A tryptophan in a surface loop marks one edge of the site examined here, on a glutaredoxin-like protein from Entelegynae spiders. Beside it lie a short strand and a helical surface where aliphatic side chains alternate with aspartates and glutamates.

The target sequence, which may be one domain of the protein, is: MEVLSISGVDELSEKLNSLSERFIVLFFHVEDSAECNLMNQVITELQNDDKNKNAAVIKINASKDVEICKKYKVTVIPTFVFINSKLLGSNVVDNLVGANGPLFSKQFEEQVGKLKELKDKLKKLIETAPIMLFMKGDRELPRCGFSKQVIALLDKHKISYETFDILGDFEVREGLKKYSNWPTYPQLYVKGELVGGLDILKDLEENGELEETLSLN

The starting minibinder is: MLEELLIEAFQKHPFSEEQRQRLRKLYERFRKKLERAVEESGGNIEEIKAFFEQQFKVALKLFVKKLLR

Folding the sequences together gives this model.
Amino acid sequence: MEVLSISGVDELSEKLNSLSERFIVLFFHVEDSAECNLMNQVITELQNDDKNKNAAVIKINASKDVEICKKYKVTVIPTFVFINSKLLGSNVVDNLVGANGPLFSKQFEEQVGKLKELKDKLKKLIETAPIMLFMKGDRELPRCGFSKQVIALLDKHKISYETFDILGDFEVREGLKKYSNWPTYPQLYVKGELVGGLDILKDLEENGELEETLSLN
Amino acid sequence: MLEELLIEAFQKHPFSEEQRQRLRKLYERFRKKLERAVEESGGNIEEIKAFFEQQFKVALKLFVKKLLR
């Protein structure tokens, strides 16, 4: 788990972007506070646990960074702002006011657990088969013209593949877009790597590159 | 910008002129797709550009791997 301090709005924005795949906690603190010192100890204990490696704590000195406090409507110290990963929407999901170590640890670990479960689920699905198609509908009944055309193209070239119907799982549907940085379906994966959707596959076919690109060798 | 991504790839690897020509053809195909998408859309041009930049990044990565194999 990364724990860092920032100064100023620009540095905060830069760190939020660079850490966007993580669960992020903004820790608004001041120096010489027994409550902030208590929470620093709680954070240090969480930092020593490898399960928290997908999290980050950004420390903000509320005495110096008044504009950041104003942006997040922070009026009490300590305050913690919980921001979920971009895989889960990059939303503020909770604010915790005060130095409640047990409650902080519980909510912190809950958010880390949600992110890990989603990442593990997405990786497992992508690796279900050597060639894996994420689509709207299934092989028997595609629910989107683009998904139907990808199936037809793959079947024409006798490509062996498995499918996943993203209409049956909203968490996968939205999470995979961010995980792969690819906002549309269908999505084709070869050995765990994104190849693209219909347009890329058609382009590869038209240029005689499709079978080589999809080759497992 | 798609062109900037192509230039960056050329700077990273000592491609032959034949390999550069193949990468330019890939770039031109994506540039044409982007222009068409912008023309057909009444929506957010920046969002469309960002999407096509990501598509090109993925295709370029795959194509570069093939050329260097």
């Amino acid at each position: 788990m990364e724990v860092l301090s920032i100064s100023g709005v620009d540095e905060l924005s830069e760190k939020l972007n660079s850490l966007s795949e993580r669960f992020i906690v903004l820790f608004f603190h001041v120096e010489d506070s027994a409550e902030c010192n208590l929470m620093n100890q709680v954070i240090t204990e969480l930092q020593n646990d490898d399960k928290n490696k997908n999290a980050a704590v950004i420390k903000i000195n509320a005495s110096k960074d008044v504009e950041i406090c104003k942006k997040y409507k922070v009026t009490v110290i300590p305050t913690f702002v919980f921001i979920n990963s971009k895989l889960l929407g990059s939303n503020v999901v909770d604010n915790l006011v005060g130095a409640n170590g047990p409650l902080f640890s519980k909510q912190f670990e809950e958010q880390v657990g949600k992110l890990k479960e989603l990442k593990d689920k997405l990786k497992k699905l992508i690796e279900t088969a050597p060639i894996m198609l994420f689509m709207k509908g299934d092989r028997e009944l595609p629910r989107c013209g683009f998904s139907k055309q990808v199936i037809a193209l793959l079947d024409k070239h006798k490509i062996s593949y498995e499918t996943f119907d993203i209409l049956g799982d909203f968490e996968v549907r939205e999470g995979l877009k961010k995980y792969s940085n690819w906002p549309t379906y269908p999505q084709l994966y070869v050995k765990g790597e994104l190849v693209g959707g219909l347009d890329i596959l058609k382009d590869l076919e038209e240029n005689g590159e499709l079978e080589e690109t999809l080759s497992l060798n | 910008m798609l062109e900037e991504l192509l230039i960056e790839a050329f700077q990273k690897h000592p491609f032959s002129e034949e390999q550069r020509q193949r990468l330019r053809k890939l770039y031109e195909r994506f540039r044409k797709k982007l222009e068409r998408a912008v023309e057909e859309s009444g929506g957010n041009i920046e969002e469309i550009k960002a999407f096509f930049e990501q598509q090109f990044k993925v295709a370029l990565k795959l194509f570069v791997k093939k050329l260097l194999r």

Every structure and every change in binding described here comes from computation, and none from experiment. The binder has 69 residues, so all higher residue numbers belong to the target. Each mutant is compared with its parent, the best design up to that point. The first parent is the starting sequence, which has no reliably modelled position on the target.

When R22F/R29M is applied, binding to the target should weaken. Both substitutions replace arginines in the binder's second helix with nonpolar residues. Losing positive charge could be unfavorable near an acidic surface, but neither parent nor mutant docks convincingly, so no contact explains the result.

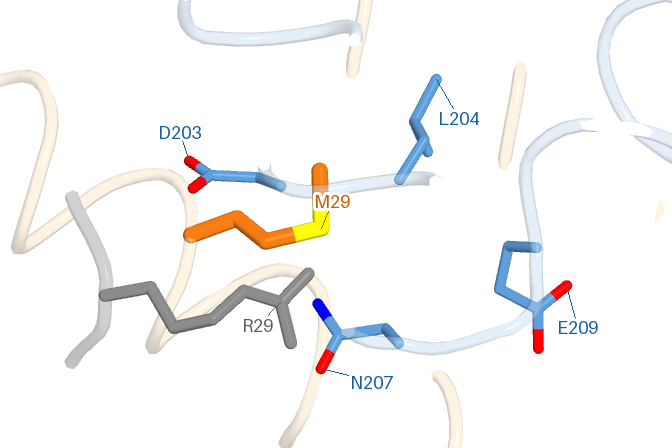
R29M near target D203, N207 and E209, with the old side chain gray, the new one orange and target residues blue. Only one of the repeated predictions is pictured each time, with dashes for its possible hydrogen bonds; the text follows the consensus of the predictions, so the two can differ.

F30Y/F51V leaves predicted binding essentially unchanged. One substitution adds a hydroxyl to a ring in the second helix, and the other trades a ring in the third helix for a small branched group. The binder's placement remains uncertain.

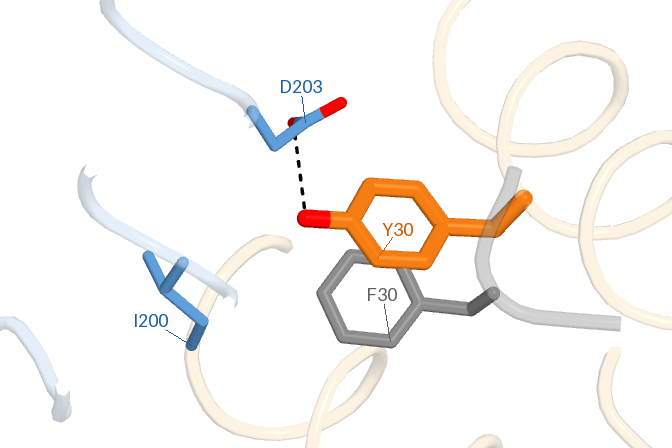
F30Y near target I200 and D203.

With Q54K/K61I introduced, the computed affinity falls. The pair shifts a positive charge along the third helix and leaves a hydrophobic side chain at its former position. There is still no dependable model of the complex from which to read a cause.

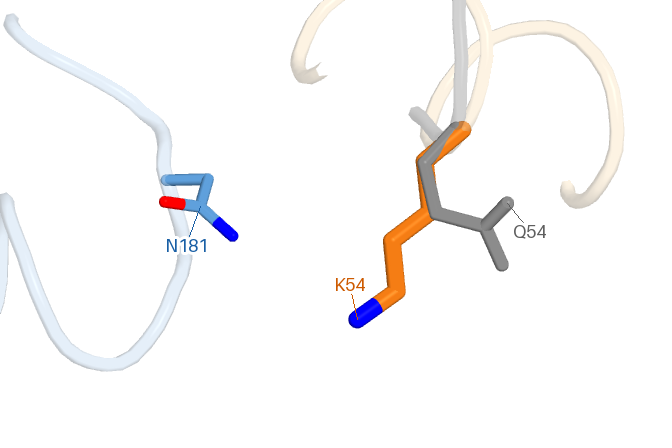
Q54K near target N181, with the old binder laid onto the new pose.

The verdict on F51M/F63E is little change in predicted binding. Two phenylalanines of the third helix give way to a flexible thioether and a carboxylate. Since the binder remains unsettled, this says little about what either position needs at an interface.

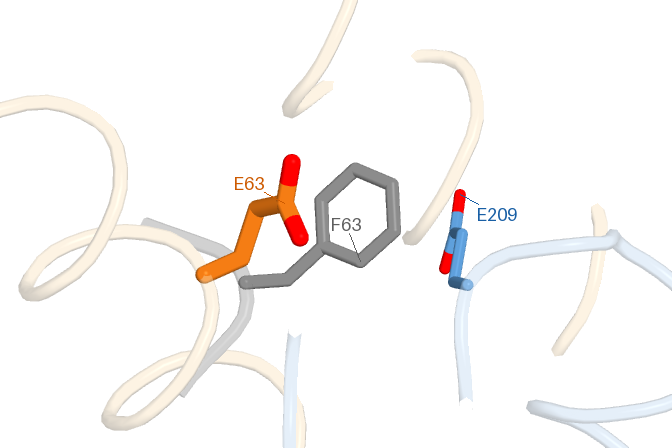
F63E near target E209.

When Q54V/L62V is applied, binding should stay about the same. Valine shortens both side chains and is generally less favorable in a helix, but no defined interface emerges. The starting sequence remains the parent.

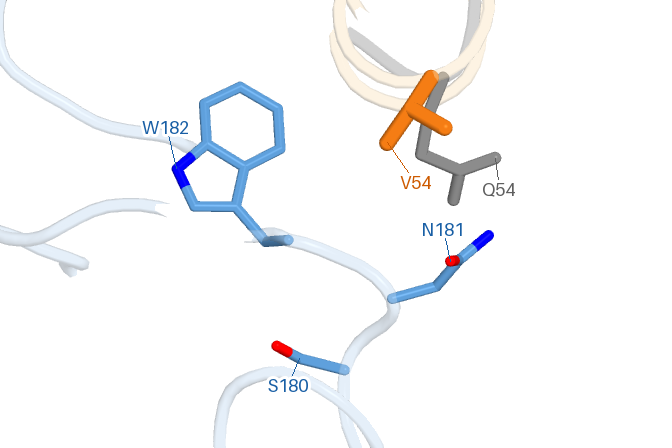
Q54V near target S180, N181 and W182.

F30W/I45N greatly strengthens predicted binding, and a well-defined complex appears. W30, in the second helix, rests against target D199, I200 and D203, while N45, in the third, makes no consistent contact with the target. An indole offers more surface than a phenyl ring and carries an NH donor, which plausibly suits an isoleucine flanked by carboxylates. W30 is thus the likelier contributor, although N45 could act through the binder's own structure. This mutant becomes the parent.

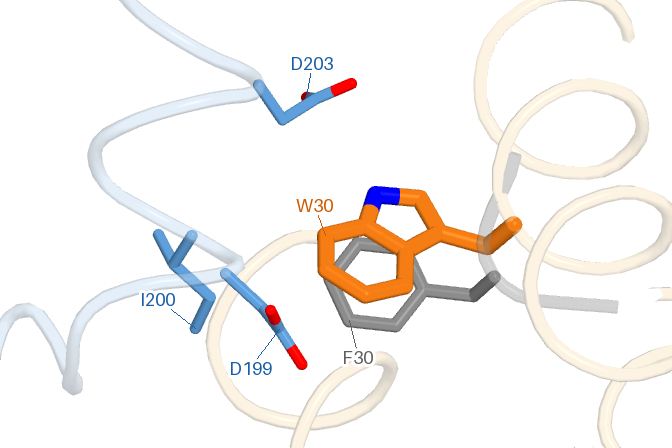
F30W with target D199, I200 and D203.

With L26P/F52W introduced, the modelled affinity holds roughly steady. Binder L26 only grazes target D203, and proline gives up that contact, whereas W52 leans more fully on D199 than phenylalanine does. W30 gains a hydrogen bond to D203 and A59 reaches I200, but binder Q55 loses its hold on D199 and V58 leaves V195. Gains and losses appear to cancel, and the parent is retained.

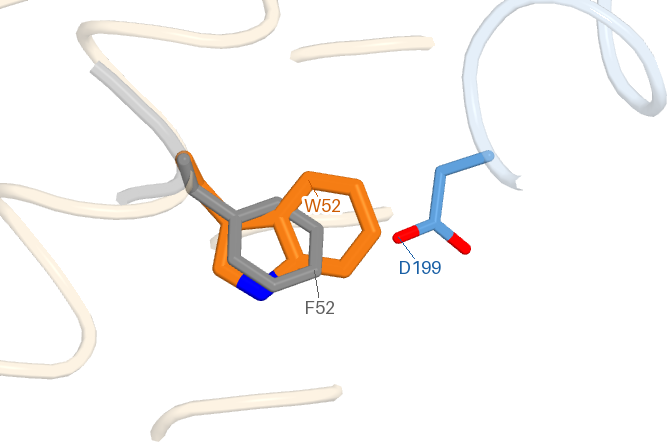
F52W beside target D199.

The verdict on K33Y/L62E is sharply reduced binding in the prediction. In the parent, K33 of the second helix forms a salt bridge with target D203, and L62 of the third covers V195. Tyrosine removes the complementary charge, while glutamate brings a carboxylate to a nonpolar contact on an already acidic surface. Either could explain why the mutant no longer docks reliably.

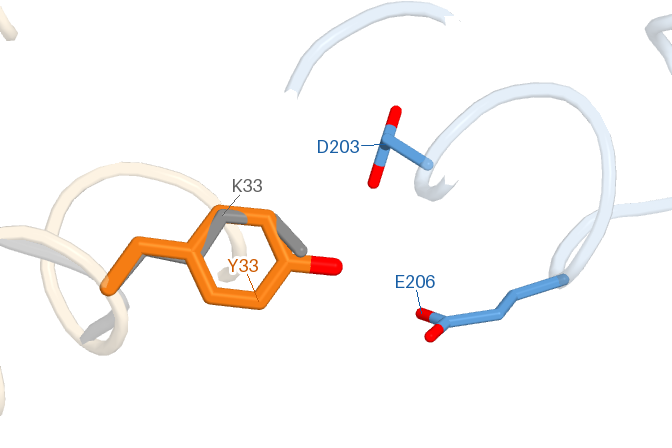
K33Y near target D203 and E206, with the mutant laid onto the parent's pose.

When L26K/F51A is applied, binding should weaken greatly. The parent's L26 lies at the fringe of the interface near target D203, and F51 sits against T184 in the target loop. Alanine removes that ring, and lysine puts a charge where leucine may support the binder's fold. The binding mode is lost, a larger effect than these modest contacts explain.

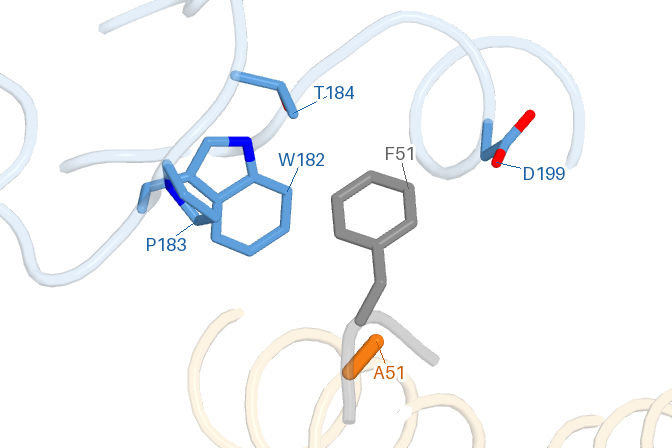
F51A near target W182, P183, T184 and D199.

W30V/L62V severely weakens predicted binding and leaves no settled complex. Valine probably cannot span target D199, I200 and D203 as the indole does, and at position 62 it has less reach toward V195 than leucine. The two contacts shrink together, so their costs cannot be separated.

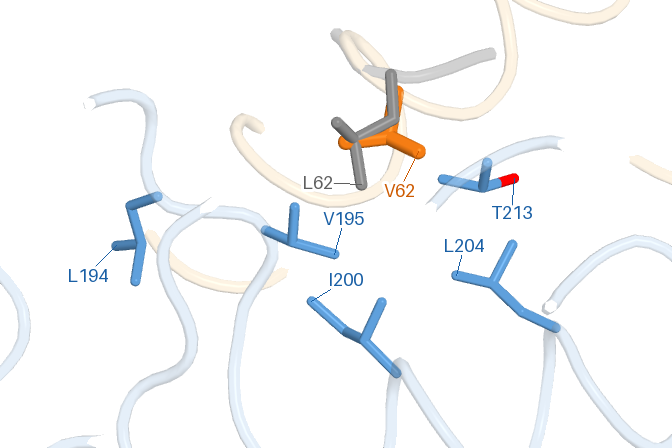
L62V near target V195, I200, L204 and T213.

With K33L/F51I introduced, the computed affinity drops steeply, and the binder again lacks a defined position. Leucine cannot reproduce the salt bridge from K33 to target D203, and isoleucine replaces the flat ring against T184 with a branched chain. As in K33Y/L62E, loss of the lysine's charge is a plausible cause, though not an isolated one.

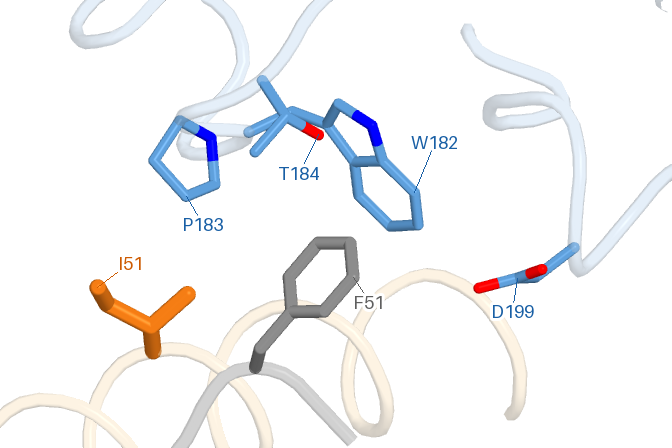
F51I near target W182, P183, T184 and D199.

The verdict on R29Y/W30T is much weaker predicted binding. The parent's R29 pairs with target D203 and lies against N207, directly beside the W30 contact. Tyrosine is neutral and threonine is small, so the second helix loses charge and covering surface at once. No trustworthy docking survives.

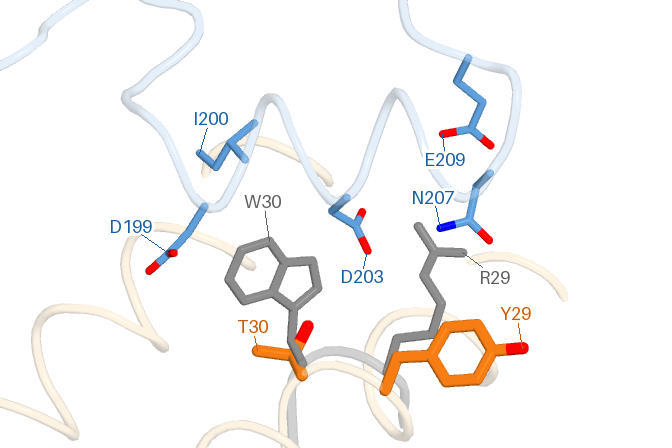
R29Y/W30T near target D199, I200, D203 and N207, with the mutant laid onto the parent's pose.

When W30R/L62M is applied, binding should weaken substantially. Here a complex can still be examined. R30 forms a salt bridge with target D199, and M62 keeps V195 while extending to T213. However, the indole's packing over I200 and D203 is gone, and binder V58 also leaves I200. The likely lesson is that an added charge pair does not repay the loss of nonpolar cover, even on an acidic target.

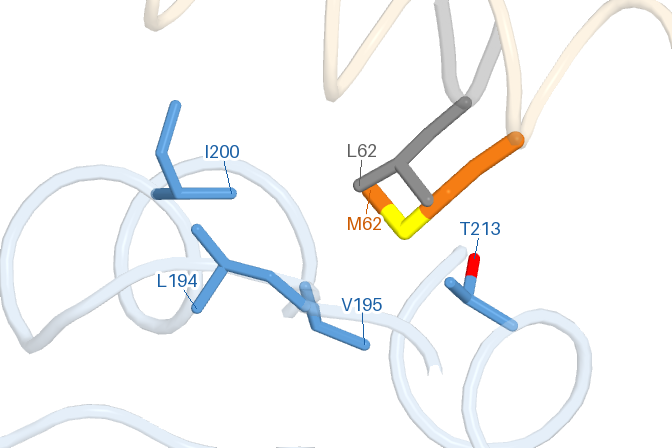
L62M with target L194, V195, I200 and T213.

W30Y/Q55L markedly weakens predicted binding. Y30 hydrogen-bonds to target D203 but no longer covers D199 or I200. In the third helix, L55 keeps the glutamine's packing against W182 and D199 and adds I200, yet cannot supply its hydrogen bond to D199. Binder K66 also loses its salt bridge to E209. Tyrosine seems an incomplete replacement for tryptophan, as the neutral result of F30Y/F51V also suggests, but leucine beside a carboxylate may share the cost.

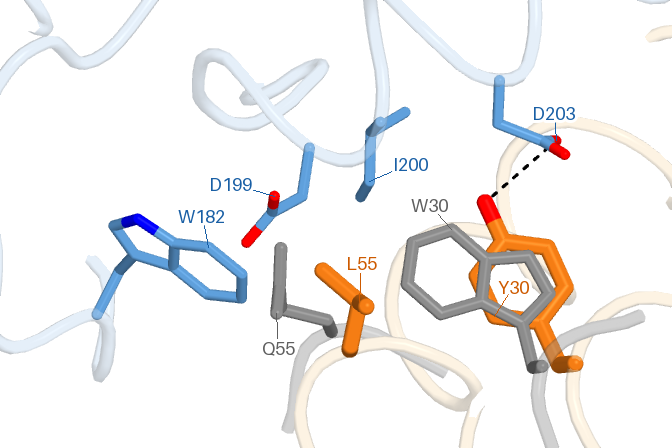
W30Y/Q55L with target W182, D199, I200 and D203.

With R29K/V58A introduced, the modelled affinity falls a long way, and the docking becomes unreliable. Lysine preserves the charge of R29 but lacks the broad guanidinium group that suits target D203 and N207. V58, in the third helix, nestles among W182, L194, V195 and I200 in the parent. Alanine would underfill that hydrophobic patch, which is probably the greater loss.

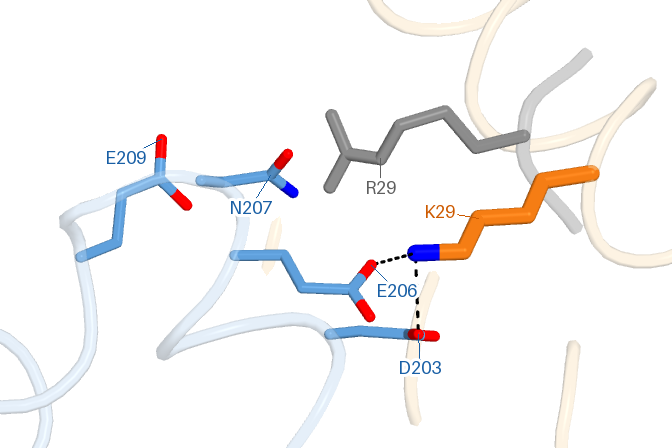
R29K near target D203, E206, N207 and E209.

The verdict on F51V/F63L is essentially unchanged predicted binding. The two rings contact target T184 and E209 respectively, and neither smaller replacement keeps a lasting contact. Binder K66 simply switches its salt bridge from E209 to E212. Both rings therefore appear dispensable. This points to L26K and K33L as the likelier liabilities in the earlier mutants carrying F51A and F51I, although alanine and isoleucine need not behave like valine.

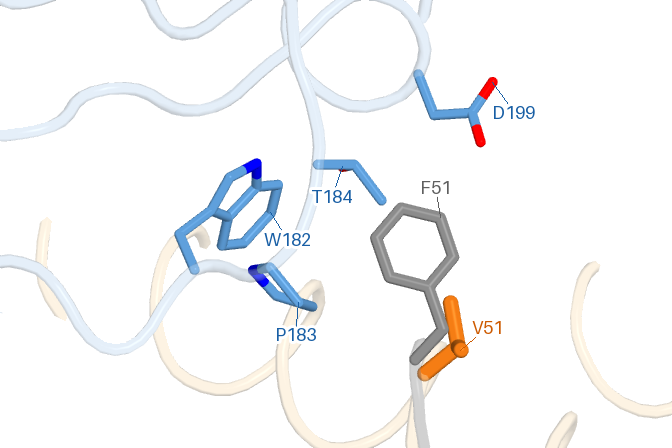
F51V near target W182, P183, T184 and D199.

When F52K/K66R is applied, binding should strengthen. Both positions lie in the third helix. F52 only brushes target D199, whereas K52 forms a salt bridge with it. R66 retains the lysine's pairing with E209 and contact with E212, and adds packing against E209 and T213 and a hydrogen bond to T213. W30 also gains a hydrogen bond to D203, and Q55 reaches I200. Unlike W30R, these substitutions add polar interactions while leaving the indole in place, which may explain their joint benefit. This mutant becomes the parent.

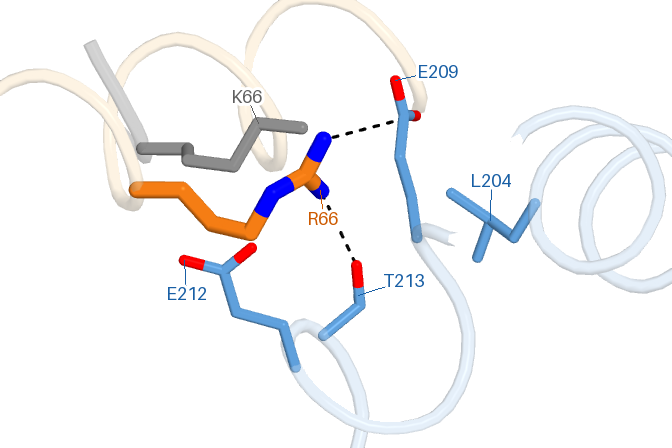
K66R with target L204, E209, E212 and T213.

K33S/Q55E strongly weakens predicted binding. The parent's K33 bridges target D203 and E206, while Q55 lies against W182 and I200 and hydrogen-bonds to D199. In the mutant the binder shifts: S33 hydrogen-bonds to D199, and E55 moves to P183 and T184. Binder R22 takes over contacts with N207 and E209 from R29. Removing a cation and placing an anion near D199 plausibly drives this less favorable arrangement.

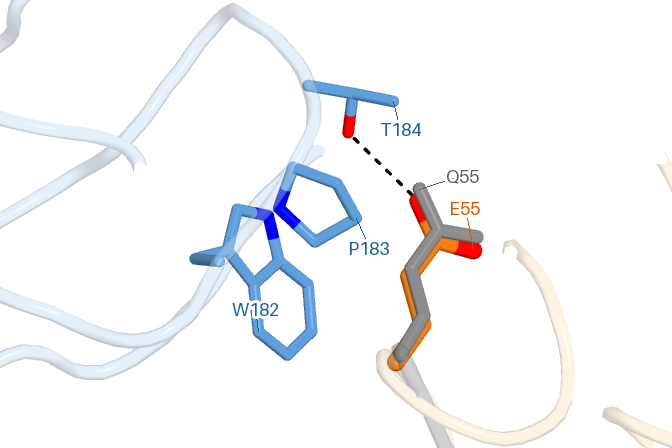
Q55E near target W182, P183 and T184, with the old binder laid onto the new pose.

The best design overall carries F30W/I45N/F52K/K66R. It has a confidently modelled interface and is predicted to bind far better than the starting sequence.

Its sequence is: MLEELLIEAFQKHPFSEEQRQRLRKLYERWRKKLERAVEESGGNNEEIKAFKEQQFKVALKLFVKRLLR

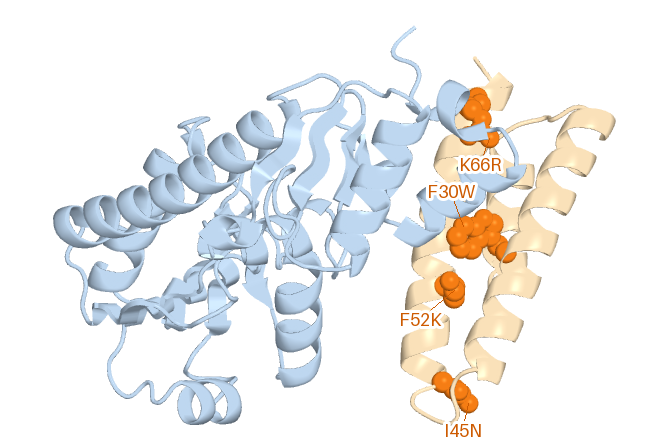
The final complex, with the target pale blue, the binder pale orange and side chains that differ from the start as orange spheres.

The predictions favor a hydrophobic center bordered by cations and hydrogen-bond donors. At the center, binder position 30 is best served by tryptophan, which covers target I200 and donates a hydrogen bond to D203. V58 fits against W182, V195 and I200, and L62 extends the nonpolar cover over V195. Glutamine at 55 combines packing with a hydrogen bond to D199.

Around them, the models favor positive side chains facing the target's carboxylates: R29 at D203 and E209, K33 at D203 and E206, K52 at D199, and R66 at E209. Binder K65 and R69 add salt bridges to E193 and E212, though neither is varied here. The rings at 51 and 63 appear less essential.

Because the substitutions come in pairs, individual preferences remain inferences. On that evidence, the predictions argue against replacing W30, shrinking V58 or L62, removing the charge at 29 or 33, and introducing acids at 55 or 62.